Side-chain swaps in a minibinder for a LexA domain protein

The target is a LexA repressor DNA-binding domain-containing protein.

Target sequence: MMELTPRQSEVLDAIVLYKDRTGFPPTMLELAGLIGCASPNAAAEHVKALKKKGYISIAPGAARGITIVKSEWDTDPVSIVRDLLTGGDKARDNAVEWLKKQGVTL

Starting minibinder sequence: SSPEEEERKEIIALILAIIKLIIERLLRRAKFMRGFKIDWKRYRRKMKRAIKKYKMLKKKVKKGISDKELTEIAEEILNNLEDAREILRSN

The two are predicted to dock like this:
């Protein structure tokens, strides 16, 4: 399971929110400022971890080369809860599998 | 207890766990939005109501809750969380 650490989740969120508001991904310098890193190199280490786990890709040599490949939440958890409330056929199984991806086992 | 009652307890536990994760992510995301034009008064009102209702739901689950009341409270929580999520995303 390719779950994100809490810090890695924060970094991905910062990238996504920056792109949602501006229309383009942050540079490493901008990302460092968003996440409170001392330097662009420190931010790059977080980005490398996200790339290794398959959440982003990086175009070499591009100042704004980050591309978001997949979301942390591939299914909307609101809909998962609503399926549980209505007793949908696979609702329990889907909720359990989704929680496993988040690192949660009940 | 019966297999049906054990499944119901699991379903409720799943609902509570997932709602908690939604709340936690929205609170975390709000930290990154401080430099953006956001209707913070509306966002905080939606989140406060969702969290208050979530705490109430947890208490009622411990006391025993009907399916009708579970659905009513959970839907109110989800509606407020959806509103808060939209405030962060596009305002």
């Amino acid at each position: 399971m390719m779950e994100l650490t809490p810090r890695q989740s924060e970094v991905l969120d910062a990238i996504v929110l920056y792109k949602d508001r501006t229309g383009f991904p942050p540079t490493m310098l901008e990302l460092a400022g968003l996440i409170g890193c001392a330097s662009p190199n420190a931010a790059a280490e977080h980005v490398k971890a996200l790339k290794k786990k398959g959440y982003i890709s990086i175009a070499p040599g591009a100042a704004r080369g980050i591309t978001i490949v997949k979301s942390e939440w591939d299914t909307d958890p609101v809909s998962i809860v609503r399926d549980l409330l209505t007793g949908g056929d696979k609702a329990r199984d889907n909720a359990v599998e989704w929680l496993k991806k988040q690192g949660v086992t009940l | 207890s019966s297999p049906e009652e054990e499944e119901r307890k699991e379903i409720i536990a799943l609902i509570l766990a997932i709602i908690k994760l939604i709340i936690e992510r929205l609170l975390r995301r709000a930290k990154f939005m401080r430099g953006f034009k956001i209707d913070w008064k509306r966002y905080r009102r939606k989140m406060k109501r969702a969290i208050k209702k979530y705490k109430m739901l947890k208490k009622k689950v411990k006391k025993g809750i009907s399916d009708k009341e579970l659905t009513e409270i959970a839907e109110e929580i989800l509606n407020n969380l959806e509103d808060a999520r939209e405030i962060l995303r596009s305002n």

Every structure and outcome described here is a computed prediction, and none has been measured.

The first candidate combines Phe32→Met in the binder's first helix with Asn79→Met in its third, and predicted binding is about the same. Phe32 lies against target Glu10, Asp13 and Ala14, whereas methionine keeps Ala14 and reaches Leu34. At position 79, a hydrogen bond to target Arg82 gives way to a glancing contact. The swaps may each matter little or may cancel, and the starting sequence remains the working design.

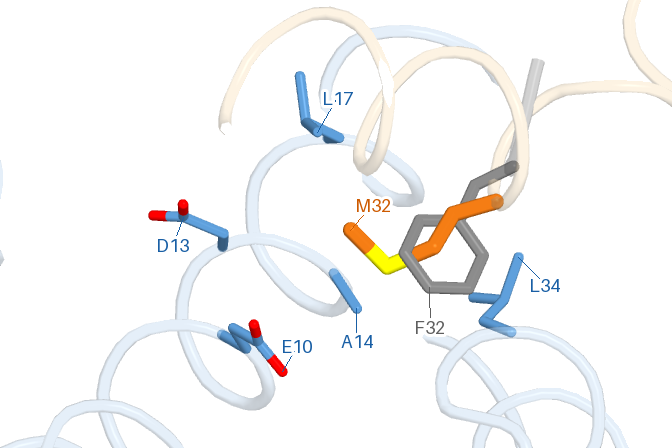
Phe32→Met, with the old side chain in gray, the new one in orange, and target Glu10, Asp13, Ala14, Leu17 and Leu34 in blue. In every panel, a dashed line is a polar contact in that particular model; the text follows the consensus of the predictions, so the two can differ.

Glu24→Lys and Arg29→Gln, both in the first helix, are together predicted to improve binding. Position 24 makes no lasting contact with the target in either form. Gln29 rests against target Asp13 and Leu17 as the arginine does, but gives up the salt bridge to Asp13. These contacts do not explain the gain, and neither swap can be credited alone. Both enter the working design.

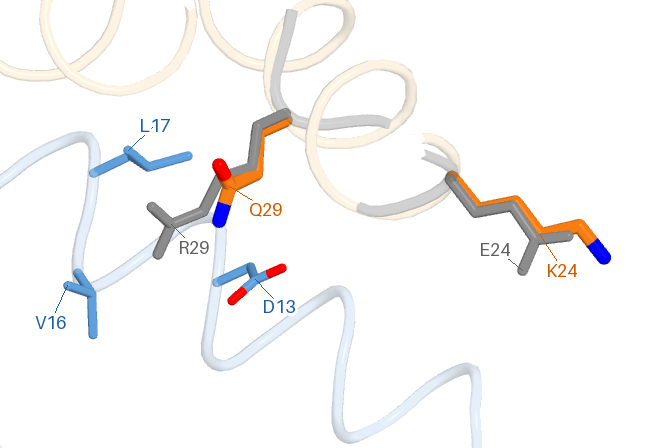
Arg29→Gln and Glu24→Lys, shown with target Asp13, Val16 and Leu17.

Pairing Arg8→Gln in the first helix with Asn79→Asp in the third improves predicted binding. Residue 8 has no steady partner on the target before or after. Aspartate is close to asparagine in shape but negatively charged, and it turns the hydrogen bond with target Arg82 into a salt bridge. That is a plausible source of the gain, although the swap at position 8 could contribute. Both are carried forward.

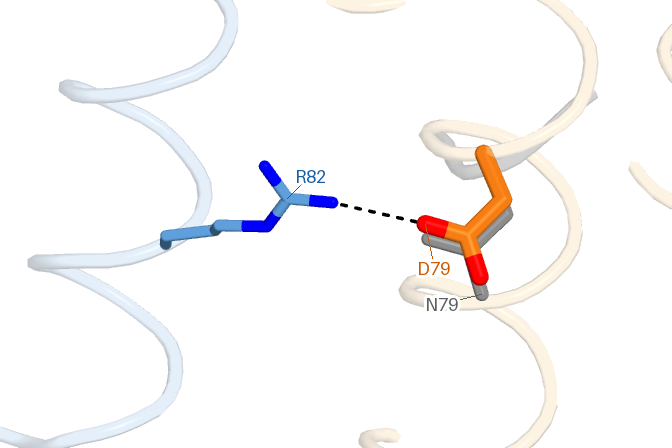
Asn79→Asp beside target Arg82.

A candidate with Arg25→Ala and Phe32→Gly, both in the first helix, is predicted to impair binding. Ala25 still touches target Trp73 but cannot form the arginine's salt bridge to Asp13. Gly32 only grazes target Leu34, where the phenyl ring in the working design covers Glu10, Asp13, Ala14 and Ile35. Glycine also tends to destabilize helices. New contacts elsewhere, including a salt bridge from binder Arg28 to target Glu72, apparently fail to compensate, and the swaps are dropped.

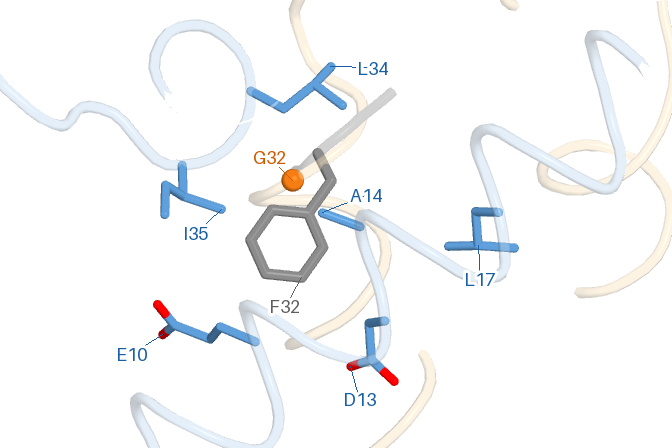
Phe32→Gly among target Glu10, Asp13, Ala14, Leu17, Leu34 and Ile35.

On its own, Phe32→Ile is predicted to improve binding. Isoleucine keeps the contacts with target Glu10 and Ala14 and gives up those with Asp13 and Ile35. Elsewhere, binder Leu88 gains a backbone hydrogen bond to target Arg21, while binder Phe36 leaves target Thr22. A compact hydrophobic side chain may fit this helical surface better than a ring, even though it touches less of it. Ile32 joins the working design.

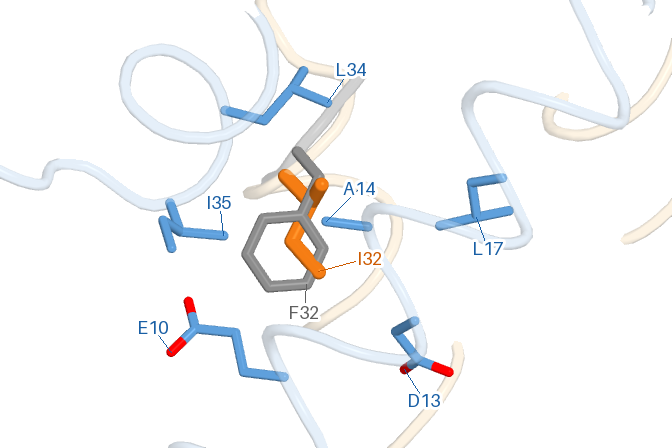
Phe32→Ile with target Glu10, Asp13, Ala14, Leu17, Leu34 and Ile35.

Glu10→Ile, early in the binder's first helix, leaves predicted binding essentially unchanged. Isoleucine still lies along target Arg92 but cannot pair with its charge. Binder Glu7 takes up a salt bridge to that arginine, which may be why the loss costs so little. The working design keeps its glutamate.

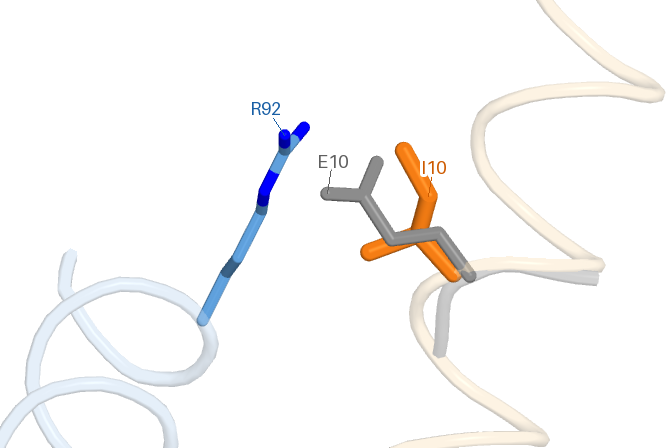
Binder Glu10→Ile next to target Arg92.

Combining Gln29→Leu with Ile38→Gly, in the loop after the first helix, is predicted to impair binding severely. Leucine meets the same target residues as glutamine, Asp13 and Leu17, but offers the aspartate no polar group. Gly38 loses most of the contact with target Arg21, and binder Arg28 loses its hydrogen bond and packing with target Ser9. This candidate alone cannot show which swap does the damage, and neither is kept.

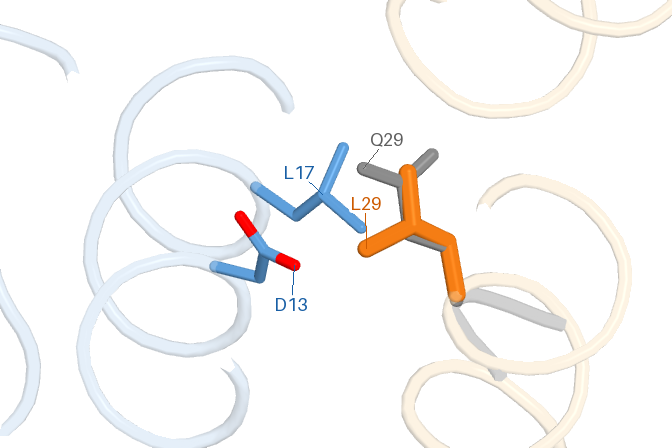
Gln29→Leu beside target Asp13 and Leu17.

With Gln29→His and, in the third helix, Arg89→Lys, predicted binding is impaired. Histidine stays against target Asp13 and Leu17 and even adds a hydrogen bond to Asp13. The shorter Lys89, however, loses the arginine's salt bridge to target Asp20 and only brushes Asp20 and Arg21. The lost charge pair may outweigh the new bond, or the ring may fit poorly. The working design retains Gln29 and Arg89.

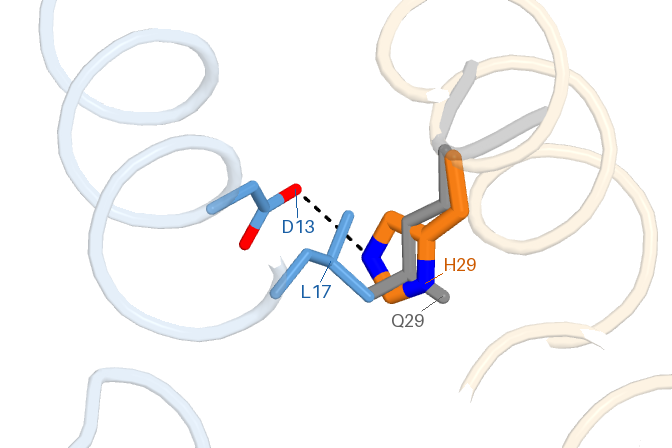
Gln29→His beside target Asp13 and Leu17.

The single swap Arg25→Lys makes no appreciable difference to predicted binding. Lysine preserves the salt bridge to target Asp13 and the contact with Trp73, and adds a salt bridge to Glu72. Either long, positive side chain seems to suit this acidic patch, and the extra pairing brings no evident benefit. Arg25 stays.

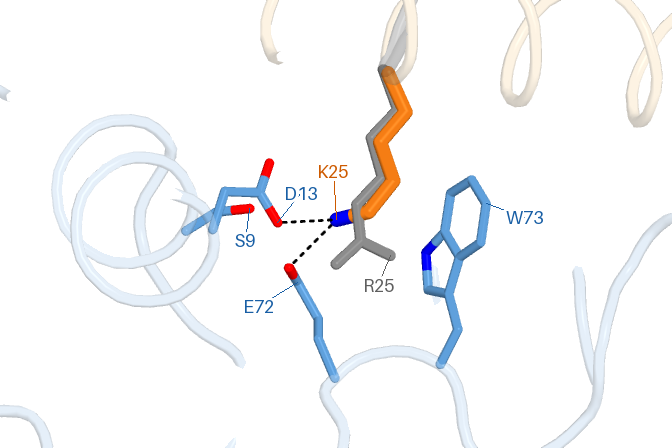
Arg25→Lys with target Ser9, Asp13, Glu72 and Trp73.

When Arg25→Lys is joined by Ile38→Gly, predicted binding holds level with the working design. Lys25 again reaches target Asp13, Glu72 and Trp73, while Gly38 all but lets go of target Arg21. Since the glycine is tolerated here, the earlier severe loss more likely reflects Leu29, alone or in combination with it. Neither swap is adopted.

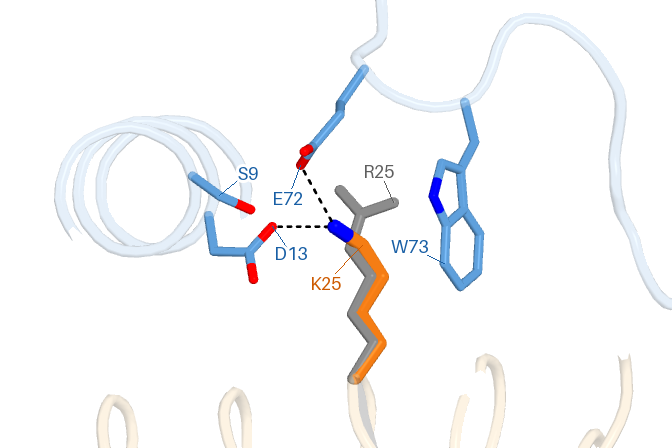
Arg25→Lys in the paired candidate, shown with target Ser9, Asp13, Glu72 and Trp73.

Ile11→His and Ile22→His, both in the first helix, are predicted to impair binding. Position 11 keeps target Leu84 but loses Arg92, and position 22 keeps target Pro77 but loses Val78. Other contacts slip too, including binder Ala17 with target Leu106 and binder Arg25 with target Trp73. Polar, flat rings are probably a poor match for this largely hydrophobic face, though the cost cannot be divided between them. Both isoleucines remain.

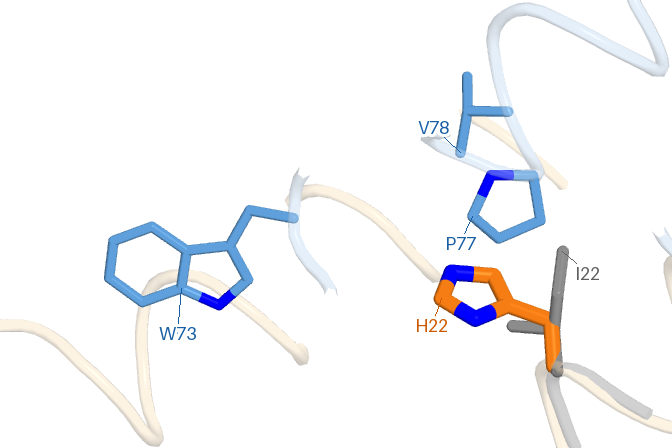
Ile22→His near target Trp73, Pro77 and Val78.

Making Leu21→Ala in the first helix together with Phe36→Ile in the following loop impairs predicted binding. Leu21 spans target Trp98 and Gln102, but alanine reaches only Trp98. Phe36 nestles against target Tyr18, Arg21 and Leu34, whereas isoleucine merely skims Arg21. Thinner packing at one or both sites is the likely cause, despite a new hydrogen bond from binder Asn91 to the backbone of target Arg21. The candidate is set aside.

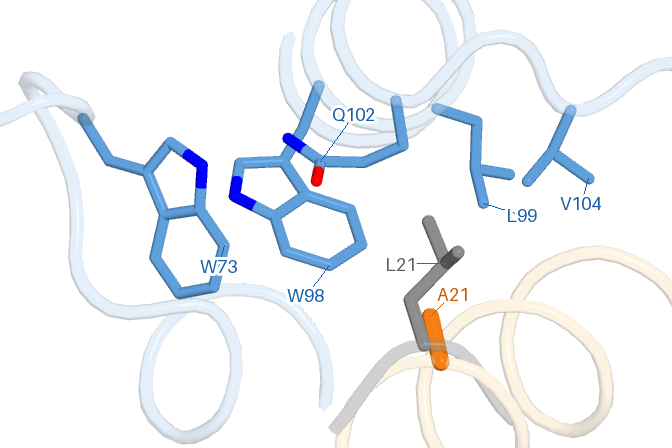
Leu21→Ala among target Trp73, Trp98, Leu99, Gln102 and Val104.

For Ile38→Gly with Thr71→Asp in the third helix, the prediction is little change in binding. Gly38 now has no lasting contact with the target, and residue 71 sits at the fringe of target Leu85 in either form. The contact between binder Ile38 and target Arg21 again looks dispensable, but the pair offers no gain and is not retained.

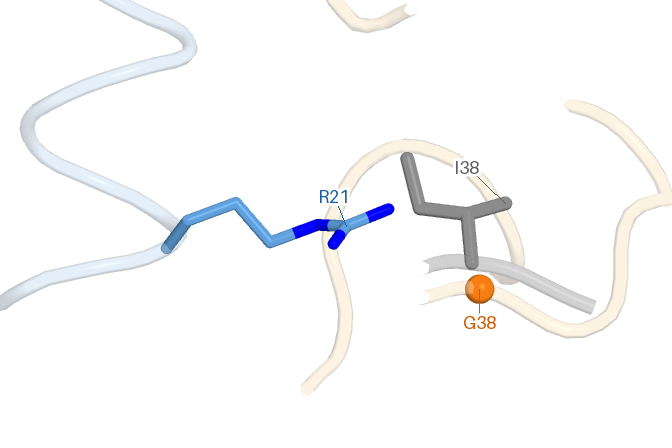
Ile38→Gly shown with target Arg21.

Ile15→Leu in the first helix and Leu78→Met in the third are together neutral for predicted binding. Leu15 covers the same target residues as isoleucine: Val81, Leu84 and Leu85. Met78 holds target Val78 and Val81 but loses Arg82, and binder Leu70 and Glu75 also shed some packing. This patch appears to accept hydrophobic side chains of similar size and different shape. The working design is unchanged.

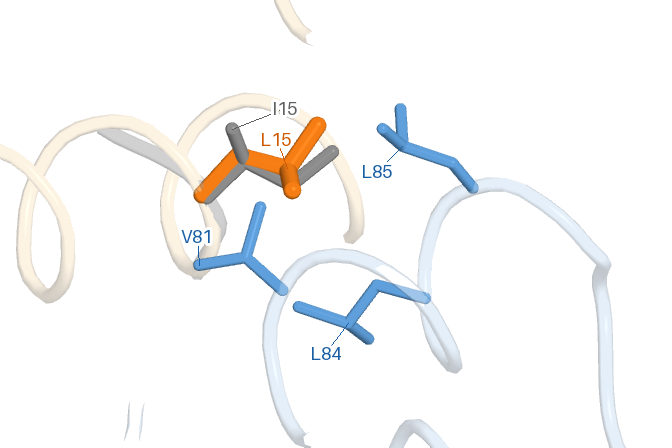
Ile15→Leu against target Val81, Leu84 and Leu85.

A candidate carrying Ile32→Arg and, at the binder's C terminus, Asn91→Gln is predicted to impair binding greatly. Arg32 forms salt bridges with target Glu10 and Asp13 and a hydrogen bond to the backbone of Leu34. Gln91 bonds to the backbone of target Arg21, a residue the asparagine hardly reaches. However, the isoleucine's packing on target Ala14 disappears, and binder Arg28 loses its hold on target Ser9 and Glu10. The new arginine may disturb its like-charged neighbor one turn away, although its effect is not isolated. Added polar contacts need not repay the cost of shedding water, and both swaps are discarded.

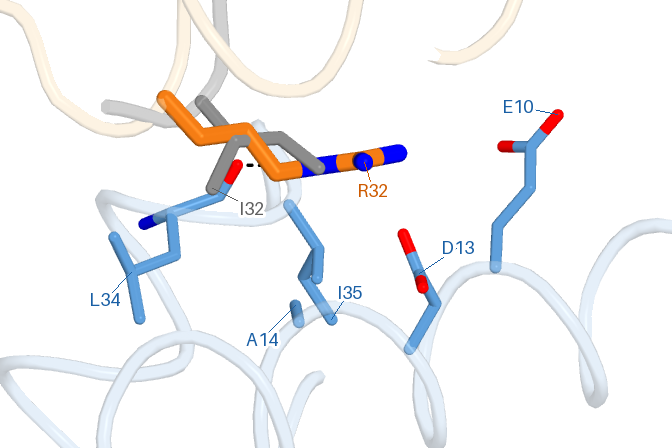
Ile32→Arg with target Glu10, Asp13, Ala14, Leu34 and Ile35.

After Leu14→Ala and Ile18→Val in the first helix, predicted binding is much as before. Leu14 sits among target Leu84, Arg92, Ala95, Val96 and Leu106, and alanine makes only faint contacts in that region. Val18 keeps target Pro77, Val81, Trp98 and Leu99 but loses Ile80 and Ala95. Binder Ile19 picks up target Val81, yet the contacts do not fully explain why so much packing can be spared. The larger residues stay.

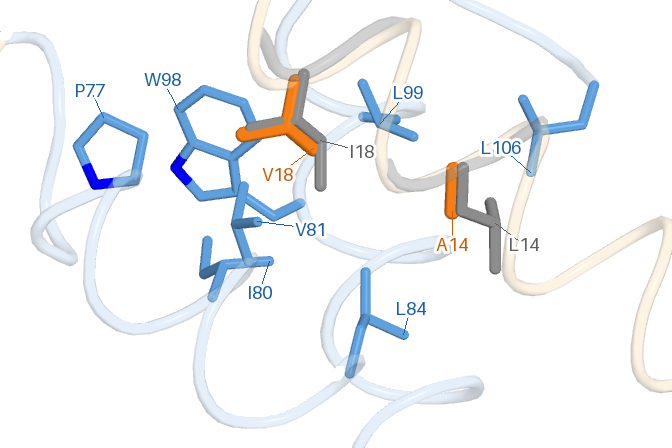
Ile18→Val and Leu14→Ala with target Pro77, Ile80, Val81, Leu84, Trp98, Leu99 and Leu106.

Ile22→Val with Phe36→Val has no clear effect on predicted binding. Val22 remains on target Pro77 and trades Val78 for Trp73. Val36 keeps target Arg21 while losing Tyr18 and Leu34. A ring at position 36 therefore seems optional, and the earlier loss with Ile36 may owe more to Leu21→Ala or to the weaker contact with target Arg21. Neither valine is carried forward.

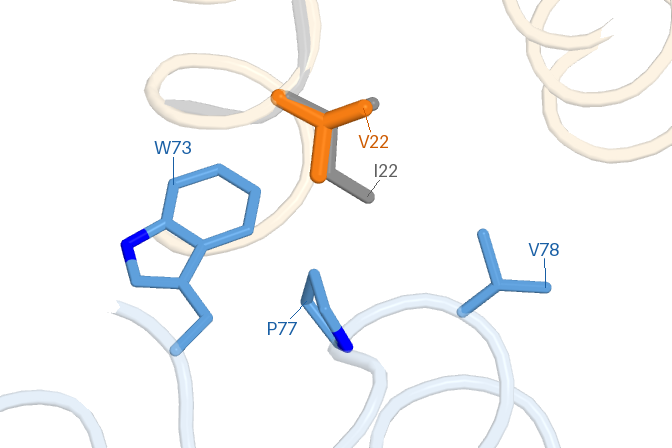
Ile22→Val near target Trp73, Pro77 and Val78.

The best design overall carries Arg8→Gln, Glu24→Lys, Arg29→Gln, Phe32→Ile and Asn79→Asp. It is predicted to bind far better than the starting design, and its interface is modelled with confidence.

Final minibinder sequence: SSPEEEEQKEIIALILAIIKLIIKRLLRQAKIMRGFKIDWKRYRRKMKRAIKKYKMLKKKVKKGISDKELTEIAEEILDNLEDAREILRSN

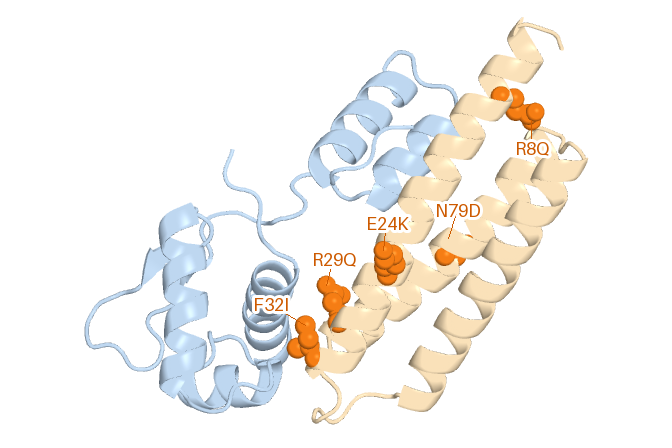
The whole final complex, with the target in pale blue, the binder in pale orange and the side chains that differ from the start as orange spheres.

The predictions favor a binder that lays a hydrophobic stripe across the target's helical face from Pro77 to Leu99. Binder Ile11, Leu14, Ile15, Ile18, Leu21 and Ile22 supply it, supported by Leu78 on the third helix. Conservative aliphatic swaps are tolerated there, as is alanine at 14. Histidines at 11 and 22 together are disfavored, and shortening Leu21 is suspect.

Around this stripe, the favored design matches the target's charges. Binder Glu75, Asp79 and Glu82 surround target Arg82, and binder Arg85 and Arg89 pair with target Asp76 and Asp20, respectively. Target Asp13 is met by binder Arg28 and by position 25, where arginine and lysine serve about equally. Target Arg21 is held partly by the binder's backbone, which may explain why the loop side chains at 36 and 38 can be smaller.

Facing the target helix that bears Glu10, Asp13, Ala14 and Leu17, the predictions favor polar, uncharged glutamine at binder position 29 and compact, hydrophobic isoleucine at 32, the only gain traced to a single swap. Leucine or histidine at 29 and glycine or arginine at 32 are best avoided, with the caution that each is seen to impair predicted binding only alongside another swap.